# Reviewing a minibinder against an F420-dependent oxidoreductase

A phenylalanine at the end of a helix is the landmark of this site. It forms an aromatic patch with another phenylalanine and a tyrosine, flanked by an acidic loop and by a stretch rich in lysine and arginine. The target is a TIGR03618 family F420-dependent PPOX class oxidoreductase from Actinomycetota, possibly one domain of it. All structures and outcomes here come from a prediction model, not from measurement, and real binding may differ.

Target sequence: MTDAEIAEFLAPPRNLQVATINRDGTPHLVTMYYAVIDDRIAFWTYRKSQKVLNLRRDPRITVLVEDGTAYGELRGVQMAGRAILSDDHEAVMDVGKRLFVRYFGDLDDAAMAGVEASGAKRVAITVEPDRVVSWDHRKLGGTY

Starting binder: MIKSERIKIAEEALEELNKFKEEFLEKSAKEDDASDDEGEFYKTMMAIREVRTGIREYIASLQ

Predicted complex (target, then binder):
């Protein structure tokens, strides 16, 4: 995929697979949900979670967004790089609001209160990619 | 056959769904949610969105 195609692929809400490095060198892998801020993947998470403990020790992160079930329709973007963590309240709240709008459709008073309560316990994470790999099997001529 | 009654039932369903959403959000914000897996939270909230959208579209189709 081109950069424009990657941006278009990431624009709708999708699942984000997040890999971080445990103390023993094994991968920690979880499903997260993301926003796109200034062309970077961002998410928020509980500051005491295993992924945050891992990233504070070793900032290496790999993320994957993919779609499709039939071989000829598979698409994906993998980014390997570094995580930038922010405890700044405004940064955390910005990510939280974007996630609620992106995945839940609105930010009414109840949702906003939820963002505020959750944000008090969370850290914002931005992915700074060093390597990007992408694929789009729809360009293979539709063998399946 | 009475559109106003169908709309009223659908609006009541939206109100109950909103009450569930509010309670779910309050409980999910508690400190004991230190799990490294947020998938059930997001799946639940996306399911609420889908149901709300469907009910709102149904109401719109009657007007």
């Amino acid at each position: 995929m081109t950069d424009a195609e990657i941006a278009e692929f990431l624009a709708p809400p999708r699942n984000l697979q997040v890999a971080t490095i445990n103390r023993d060198g094994t991968p920690h892998l979880v499903t997260m949900y993301y926003a796109v801020i200034d062309d970077r993947i961002a998410f928020w998470t509980y500051r005491k979670s295993q992924k945050v403990l891992n990233l504070r020790r070793d900032p290496r992160i790999t993320v994957l967004v993919e779609d499709g079930t039939a071989y000829g329709e598979l698409r994906g973007v993998q980014m390997a790089g570094r995580a930038i963590l922010s405890d700044d309240h405004e940064a955390v709240m910005d990510v939280g609001k974007r996630l609620f709008v992106r995945y839940f459709g609105d930010l009414d008073d109840a949702a906003m209160a939820g963002v505020e309560a959750s944000g008090a316990k969370r850290v914002a994470i931005t992915v700074e990619p060093d390597r990007v790999v992408s694929w789009d099997h729809r360009k293979l001529g539709g063998t399946y | 056959m009475i559109k106003s009654e169908r709309i009223k039932i659908a609006e009541e369903a939206l109100e109950e769904l909103n009450k569930f959403k509010e309670e779910f959000l309050e409980k999910s914000a508690k400190e004991d949610d230190a799990s490294d897996d947020e998938g059930e939270f997001y799946k639940t909230m996306m399911a609420i969105r889908e149901v709300r959208t469907g009910i709102r579209e149904y109401i719109a189709s009657l007007q």

The 63-residue binder presents two helices joined by an acidic loop. Its second helix lies against the target's Tyr103 and Phe104, its first reaches Phe100 and Ala110, and its loop runs past Tyr46 and Lys51. Each candidate is made from the running best and compared with it.

## 1. G39T and V51I

Both mutations lie in the binder's second helix. Gly39 only grazes the target's Tyr33, and Val51 has no lasting contact with the target.

Predicted affinity rises, and the pair is carried forward. Thr39 lightly brushes the target's Thr31 and Tyr33, while Ile51 stays clear. Replacing a flexible glycine may steady the helix, and isoleucine may improve internal packing, but the credit cannot be assigned to either.

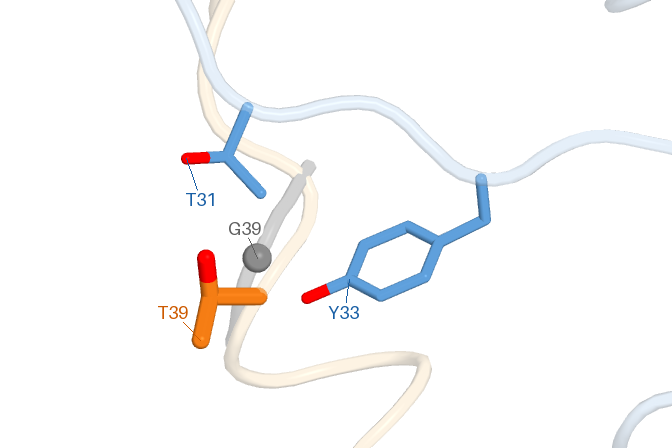
G39T beside the target's Thr31 and Tyr33, with the old side chain in gray, the new one in orange and target residues in blue. In every panel, a dashed line is a polar contact in that particular model; the text goes by what most predictions agree on, which may be fewer bonds.

## 2. E22K

Glu22, in the binder's first helix, rests against the target's Ala110.

The candidate scores above the running best and replaces it. Lys22 keeps that contact, and a positive charge plausibly suits the nearby target Asp106 and Asp108 better. The binder's loop also shifts: Asp33 gains a salt bridge to the target's Lys48 and packs against Lys121, although binder Glu31 loses its backbone hydrogen bond to Lys121.

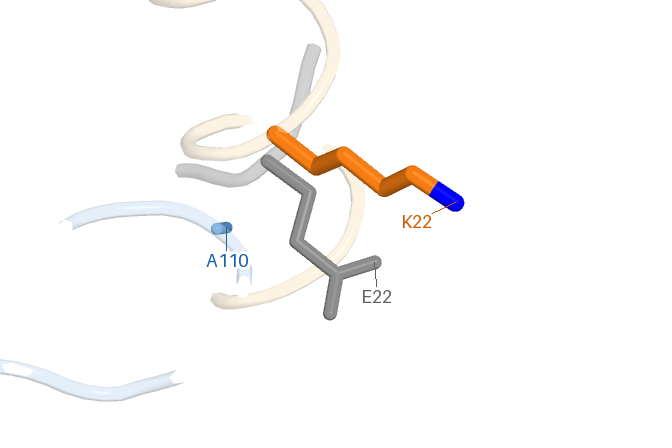
E22K with the target's Ala110.

## 3. R52H

Arg52, in the binder's second helix, hydrogen bonds to the backbone of the target's Phe104 and forms a salt bridge with Asp106.

The mutation is predicted to weaken binding and is dropped. His52 holds neither interaction. Histidine is shorter and mostly neutral, so it probably cannot bridge a backbone carbonyl and a carboxylate as arginine does.

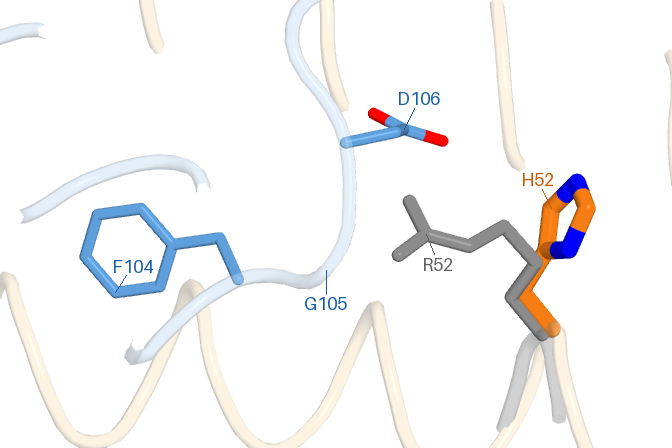
R52H with the target's Phe104, Gly105 and Asp106.

## 4. A34V and D36Y

In the binder's loop, Ala34 skims the target's Lys48, Ser49 and Gln50. Asp36 nestles against target His28, Ser49 and Gln50, hydrogen bonds to His28 and the backbone of Gln50 and Lys51, and pairs with the charge of Lys51.

Predicted affinity falls sharply, and the pair is discarded. Neither new residue stays in touch with the target, and the binder's first helix loses contacts with target Phe100, Ala110 and Lys121. Losing the aspartate's polar network is a likely cause, though valine may contribute.

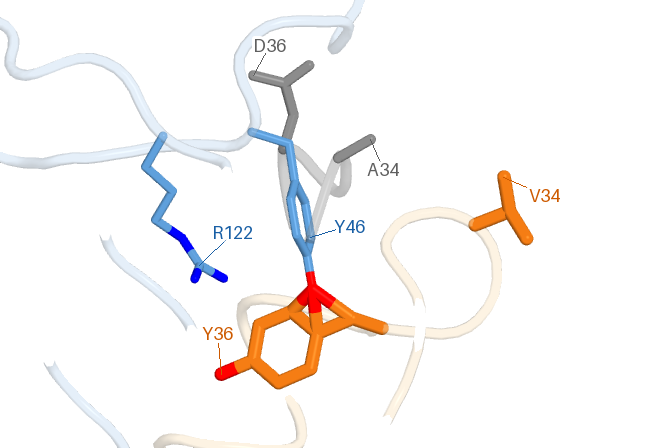
D36Y and A34V with the target's Tyr46 and Arg122, the old binder laid onto the new pose.

## 5. K21M and F41I

Lys21, in the binder's first helix, forms salt bridges with the target's Asp106 and Asp108. Phe41, in the second, packs against target Phe100 and Phe104.

Together these mutations are predicted to be severely damaging, and neither is kept. The model cannot place the binder with confidence, so no new contacts can be read. Lost charge pairing, lost aromatic packing or both could be responsible.

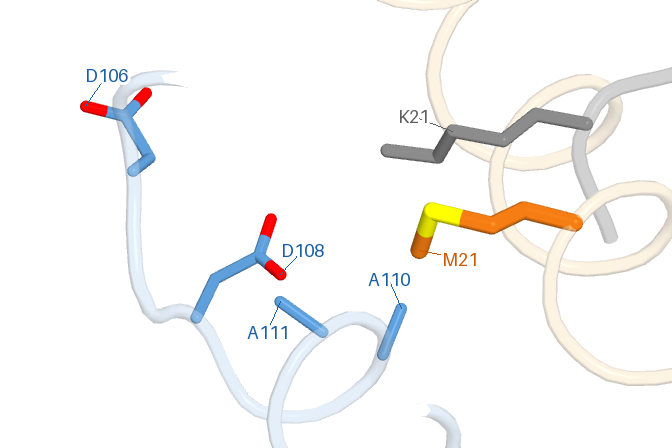
K21M with the target's Asp106, Asp108, Ala110 and Ala111.

## 6. D33A and R52Q

The binder's loop residue Asp33 lies against the target's Tyr46 and Lys121 and pairs with Lys48. Binder Arg52 holds the target's Asp106 and the Phe104 backbone.

This candidate scores far below the running best and is set aside. Ala33 retains only the Tyr46 contact, and Gln52 finds no steady partner. Salt bridges disappear at both ends of the interface, which probably explains the drop, though their shares are unknown.

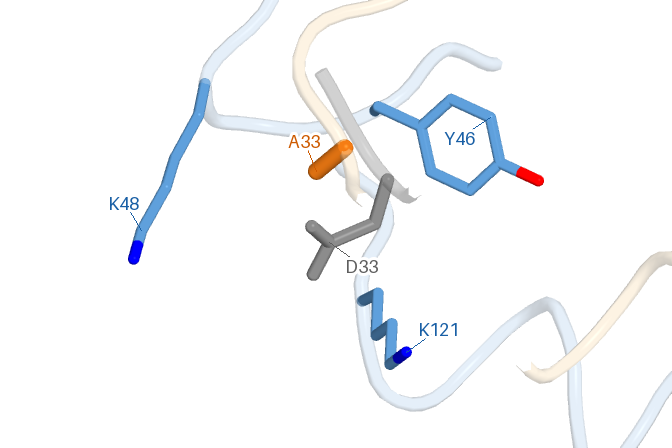
D33A with the target's Tyr46, Lys48 and Lys121.

## 7. S28H

Ser28, in the binder's first helix, makes no sustained contact with the target.

Predicted affinity falls steeply, so serine stays. His28 in the binder just reaches the target's Ser118 and Arg122, while binder Asp33 loses its hold on target Tyr46, Lys48 and Lys121. The bulkier ring seems to displace the neighbouring loop, and contacts gained elsewhere do not compensate.

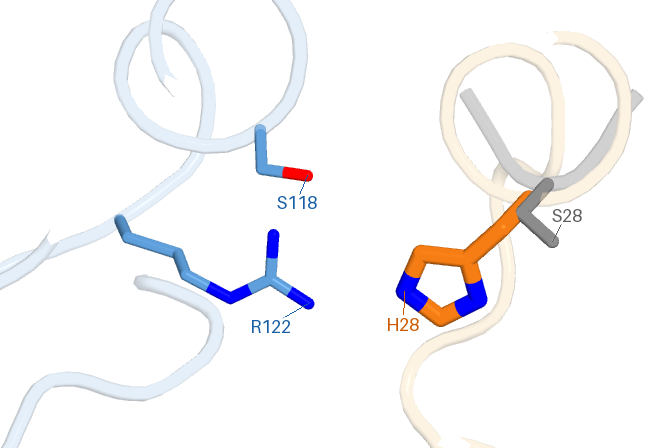
S28H with the target's Ser118 and Arg122.

## 8. I9K and R49A

Ile9, in the binder's first helix, is away from the interface. Arg49, in the second, hydrogen bonds to the backbone of the target's Arg102 and Tyr103 and lies across Phe104 and Gly105.

The pair is predicted to be advantageous and joins the running best. Lys9 touches nothing on the target, and Ala49 keeps only the Phe104 contact. In the binder's loop, Asp32 and Ser35 take over packing on target Tyr46 from Asp33, and Asp32 gains a backbone hydrogen bond to target Lys121. Alanine may favor the helix or let it settle differently, but Lys9 could also matter. The arginine's hydrogen bonds appear dispensable here.

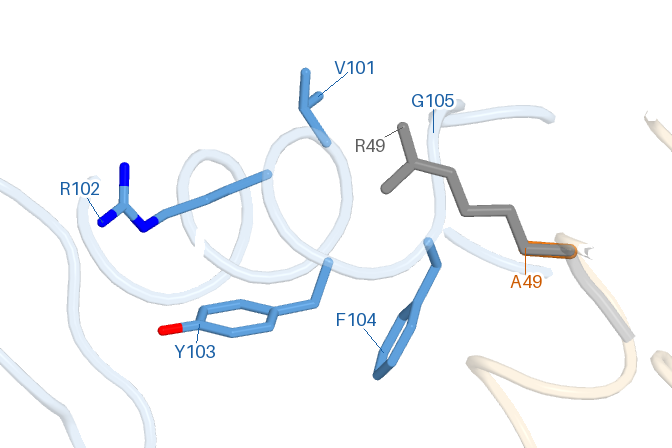
R49A with the target's Arg102, Tyr103, Phe104 and Gly105.

## 9. S28H with Lys9 and Ala49 in place

The binder's Ser28 still has no steady target partner in the updated design.

Histidine is predicted to weaken binding, less severely than before, and is not adopted. It again grazes the target's Ser118 and Arg122. Binder Asp32 lets go of target Tyr46 and Lys121, and binder Asp33 loses its salt bridge to Lys48. The repeated disturbance suggests that a small residue here leaves the loop room to sit properly.

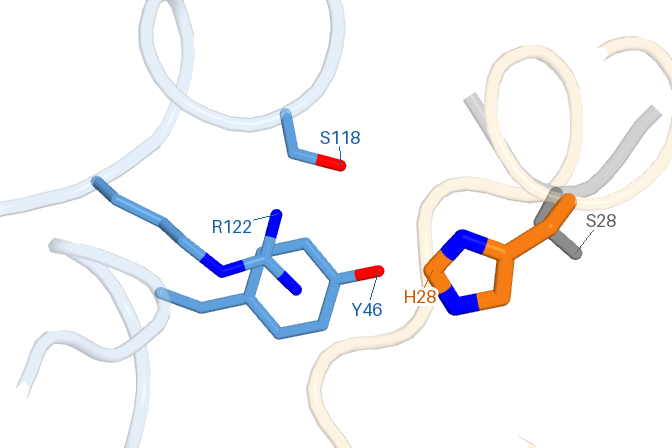
S28H with the target's Tyr46, Ser118 and Arg122.

## 10. A34L and R52Q

Binder Ala34 now packs against the target's Lys48, and binder Arg52 still binds target Asp106 and the Phe104 backbone.

The result scores far below the running best, which stands. No reliable binding arrangement emerges. Glutamine lacks the charge needed for the salt bridge, and leucine may crowd the loop, but these effects cannot be separated.

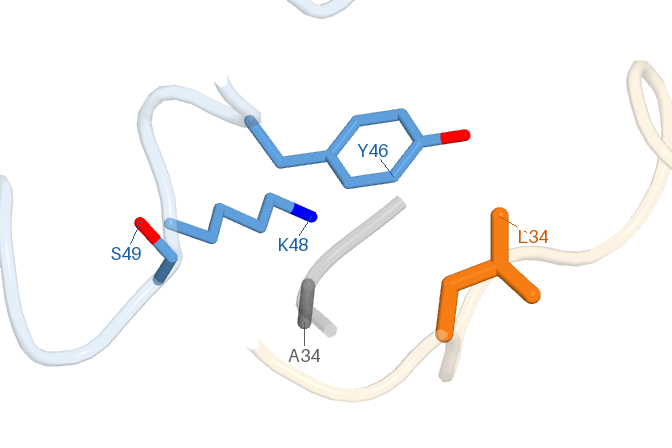
A34L with the target's Tyr46, Lys48 and Ser49, the variant laid onto the earlier design's pose.

## 11. S35Y and T39M

Ser35, in the binder's loop, sits against the target's Tyr46. Thr39, at the start of the binder's second helix, rests on target Thr31.

A large fall in predicted affinity rules out the pair, and the binder's placement becomes uncertain. Both mutations put larger side chains where small ones already reach the target, so crowding is a reasonable guess.

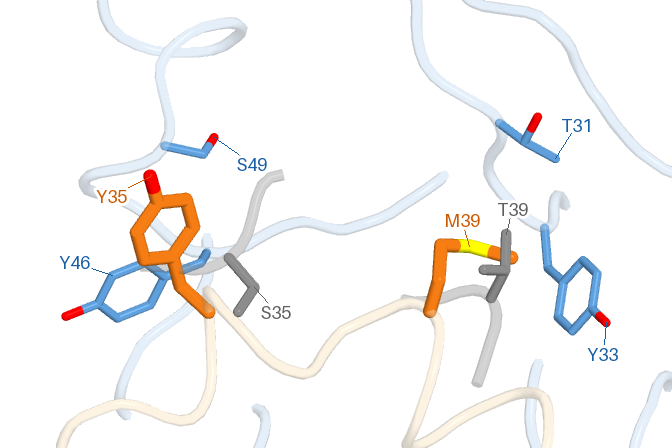
S35Y and T39M with the target's Thr31, Tyr33, Tyr46 and Ser49.

## 12. S28H and A34Q

Binder Ser28 lacks a stable target contact, whereas binder Ala34 leans on the target's Lys48.

The combination is predicted to weaken binding greatly and is rejected. The histidine skims target Ser118 and Arg122, and Gln34 only brushes target Tyr46. Binder Asp32 and Asp33 lose the same contacts as in candidate 9. The drop is larger than with S28H alone on this design, suggesting that glutamine adds a cost of its own.

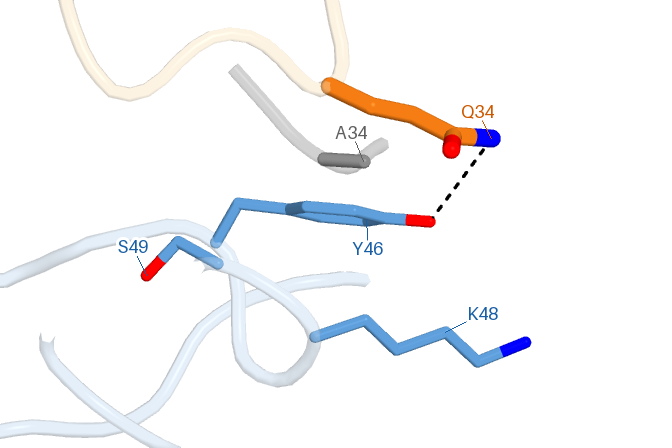
A34Q with the target's Tyr46, Lys48 and Ser49.

## 13. K21I and E38T

Binder Lys21 pairs with the target's Asp106 and Asp108. Glu38, at the end of the binder's loop, forms a salt bridge with target Arg122.

Predicted affinity drops heavily, and both original residues remain. The model gives no trustworthy complex. Each mutation replaces a long, charged side chain with a shorter neutral one, probably removing attractions that help orient the binder.

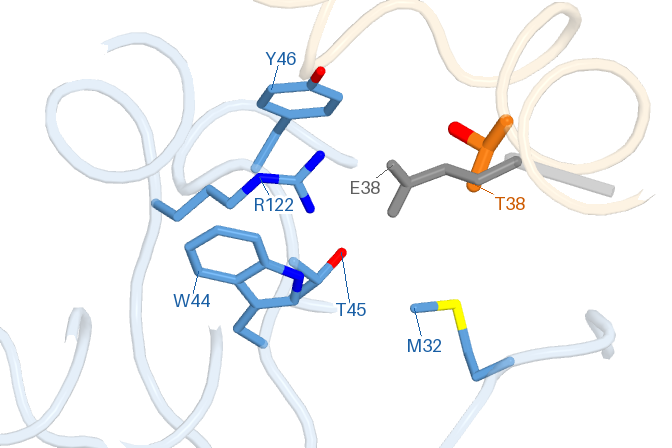
E38T with the target's Trp44, Thr45, Tyr46 and Arg122, the variant laid onto the earlier design's pose.

## 14. A34L and S35N

These neighbours in the binder's loop pack on the target, Ala34 against Lys48 and Ser35 against Tyr46.

The candidate scores well below the running best and goes no further. Leu34 and Asn35 keep only faint contact with those partners. Binder Asp32 loses target Tyr46 and Lys121, and binder Asp33 trades its Lys48 salt bridge for packing on Tyr46. The added bulk appears to loosen the loop's fit.

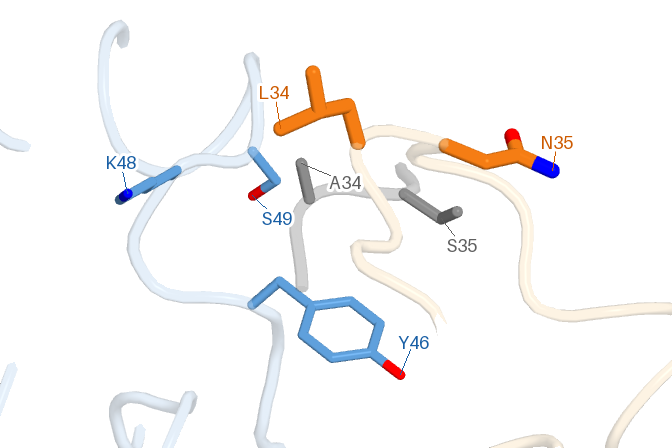
A34L and S35N with the target's Tyr46, Lys48 and Ser49.

## 15. K22L and D33E

Binder Lys22 rests on the target's Ala110. Binder Asp33 pairs with target Lys48 and packs against Lys121.

The pair is predicted to be highly damaging and is left behind, with no dependable structure for the complex. Leucine removes the charge introduced in candidate 2, while glutamate keeps its charge but lengthens the reach. Either could matter, and the contacts offer no answer.

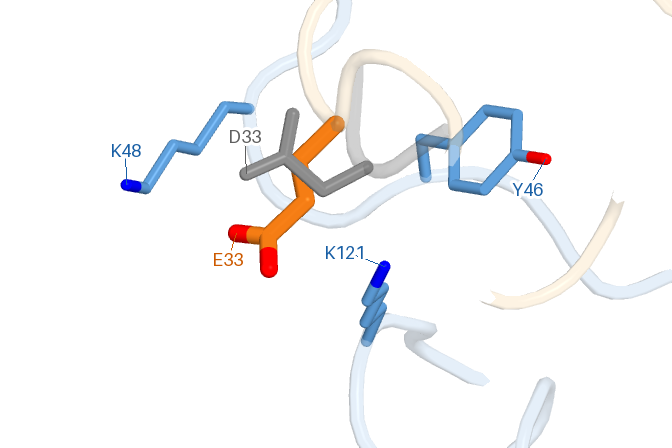
D33E with the target's Tyr46, Lys48 and Lys121.

## 16. D36Y

Binder Asp36 tucks against the target's His28, Ser49 and Gln50, with hydrogen bonds to the backbone of Gln50 and Lys51 and a salt bridge to Lys51.

Predicted affinity falls a long way, and aspartate is retained. Tyr36 has no steady target contact, and binder Ala29 and Asp32 lose backbone hydrogen bonds to target Lys121. This mutation alone is thus enough for a drop of the kind seen in candidate 4. A compact carboxylate probably caps the start of the target's helix at Gln50, which a bulky neutral ring cannot do.

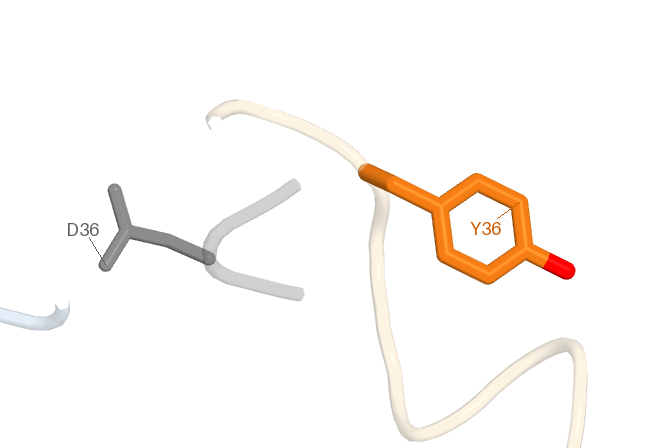
D36Y with the old binder laid onto the new pose and no target residue close enough to be drawn.

## 17. K21Y and E38R

Binder Lys21 bridges to the target's Asp106 and Asp108, and binder Glu38 to target Arg122.

These mutations are predicted to weaken binding drastically, and the running best is unchanged. The binder has no well-defined position. Tyrosine removes one charge match, and arginine would face a like charge at Arg122, so both are plausible causes.

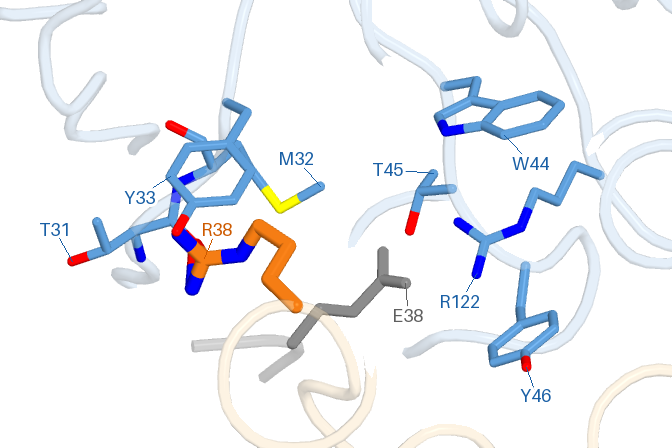
E38R with the target's Trp44, Thr45, Tyr46 and Arg122.

## The resulting design

The best design is candidate 8, which carries I9K, E22K, G39T, R49A and V51I. It scores far above the starting binder, and its interface is predicted with confidence.

Final binder: MIKSERIKKAEEALEELNKFKKEFLEKSAKEDDASDDETEFYKTMMAIAEIRTGIREYIASLQ

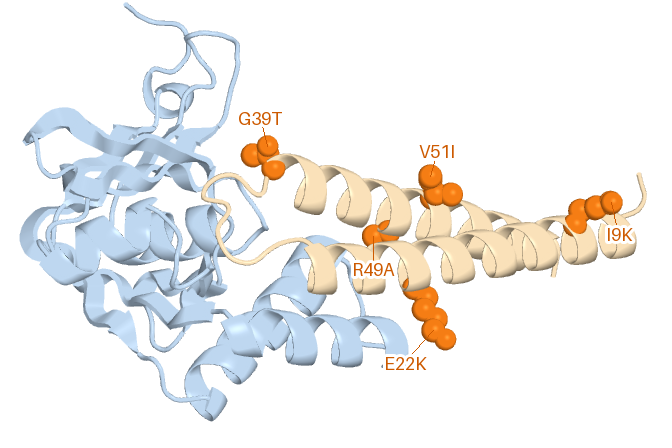
The whole final complex, with the target in pale blue, the binder in pale orange and side chains that differ from the start as orange spheres.

## What this target wants

The predictions favor a hydrophobic face against the target's Phe100, Tyr103 and Phe104, supplied by binder Leu25, Phe41, Tyr42, Met45, Met46 and Ala49. That support comes mostly from the modelled contacts, since none of these positions is tested alone.

Around this core, they favor matched charges. Binder Lys21 and Arg52 meet the target's acidic loop at Asp106 and Asp108, with Lys22 nearby on Ala110. Binder Asp33, Asp36 and Glu38 meet target Lys48, Lys51 and Arg122, respectively. Single mutations support Lys22, Asp36 and Arg52, while the evidence for the others comes from paired mutations.

They also favor small side chains at binder positions 28, 34 and 35, which seem to keep the loop close to the target's Tyr46, Lys48 and Lys121, and a compact threonine at 39. The changes to avoid, on these predictions, are added bulk in or beside the loop and the removal or reversal of a paired charge, particularly at Asp36 and Arg52.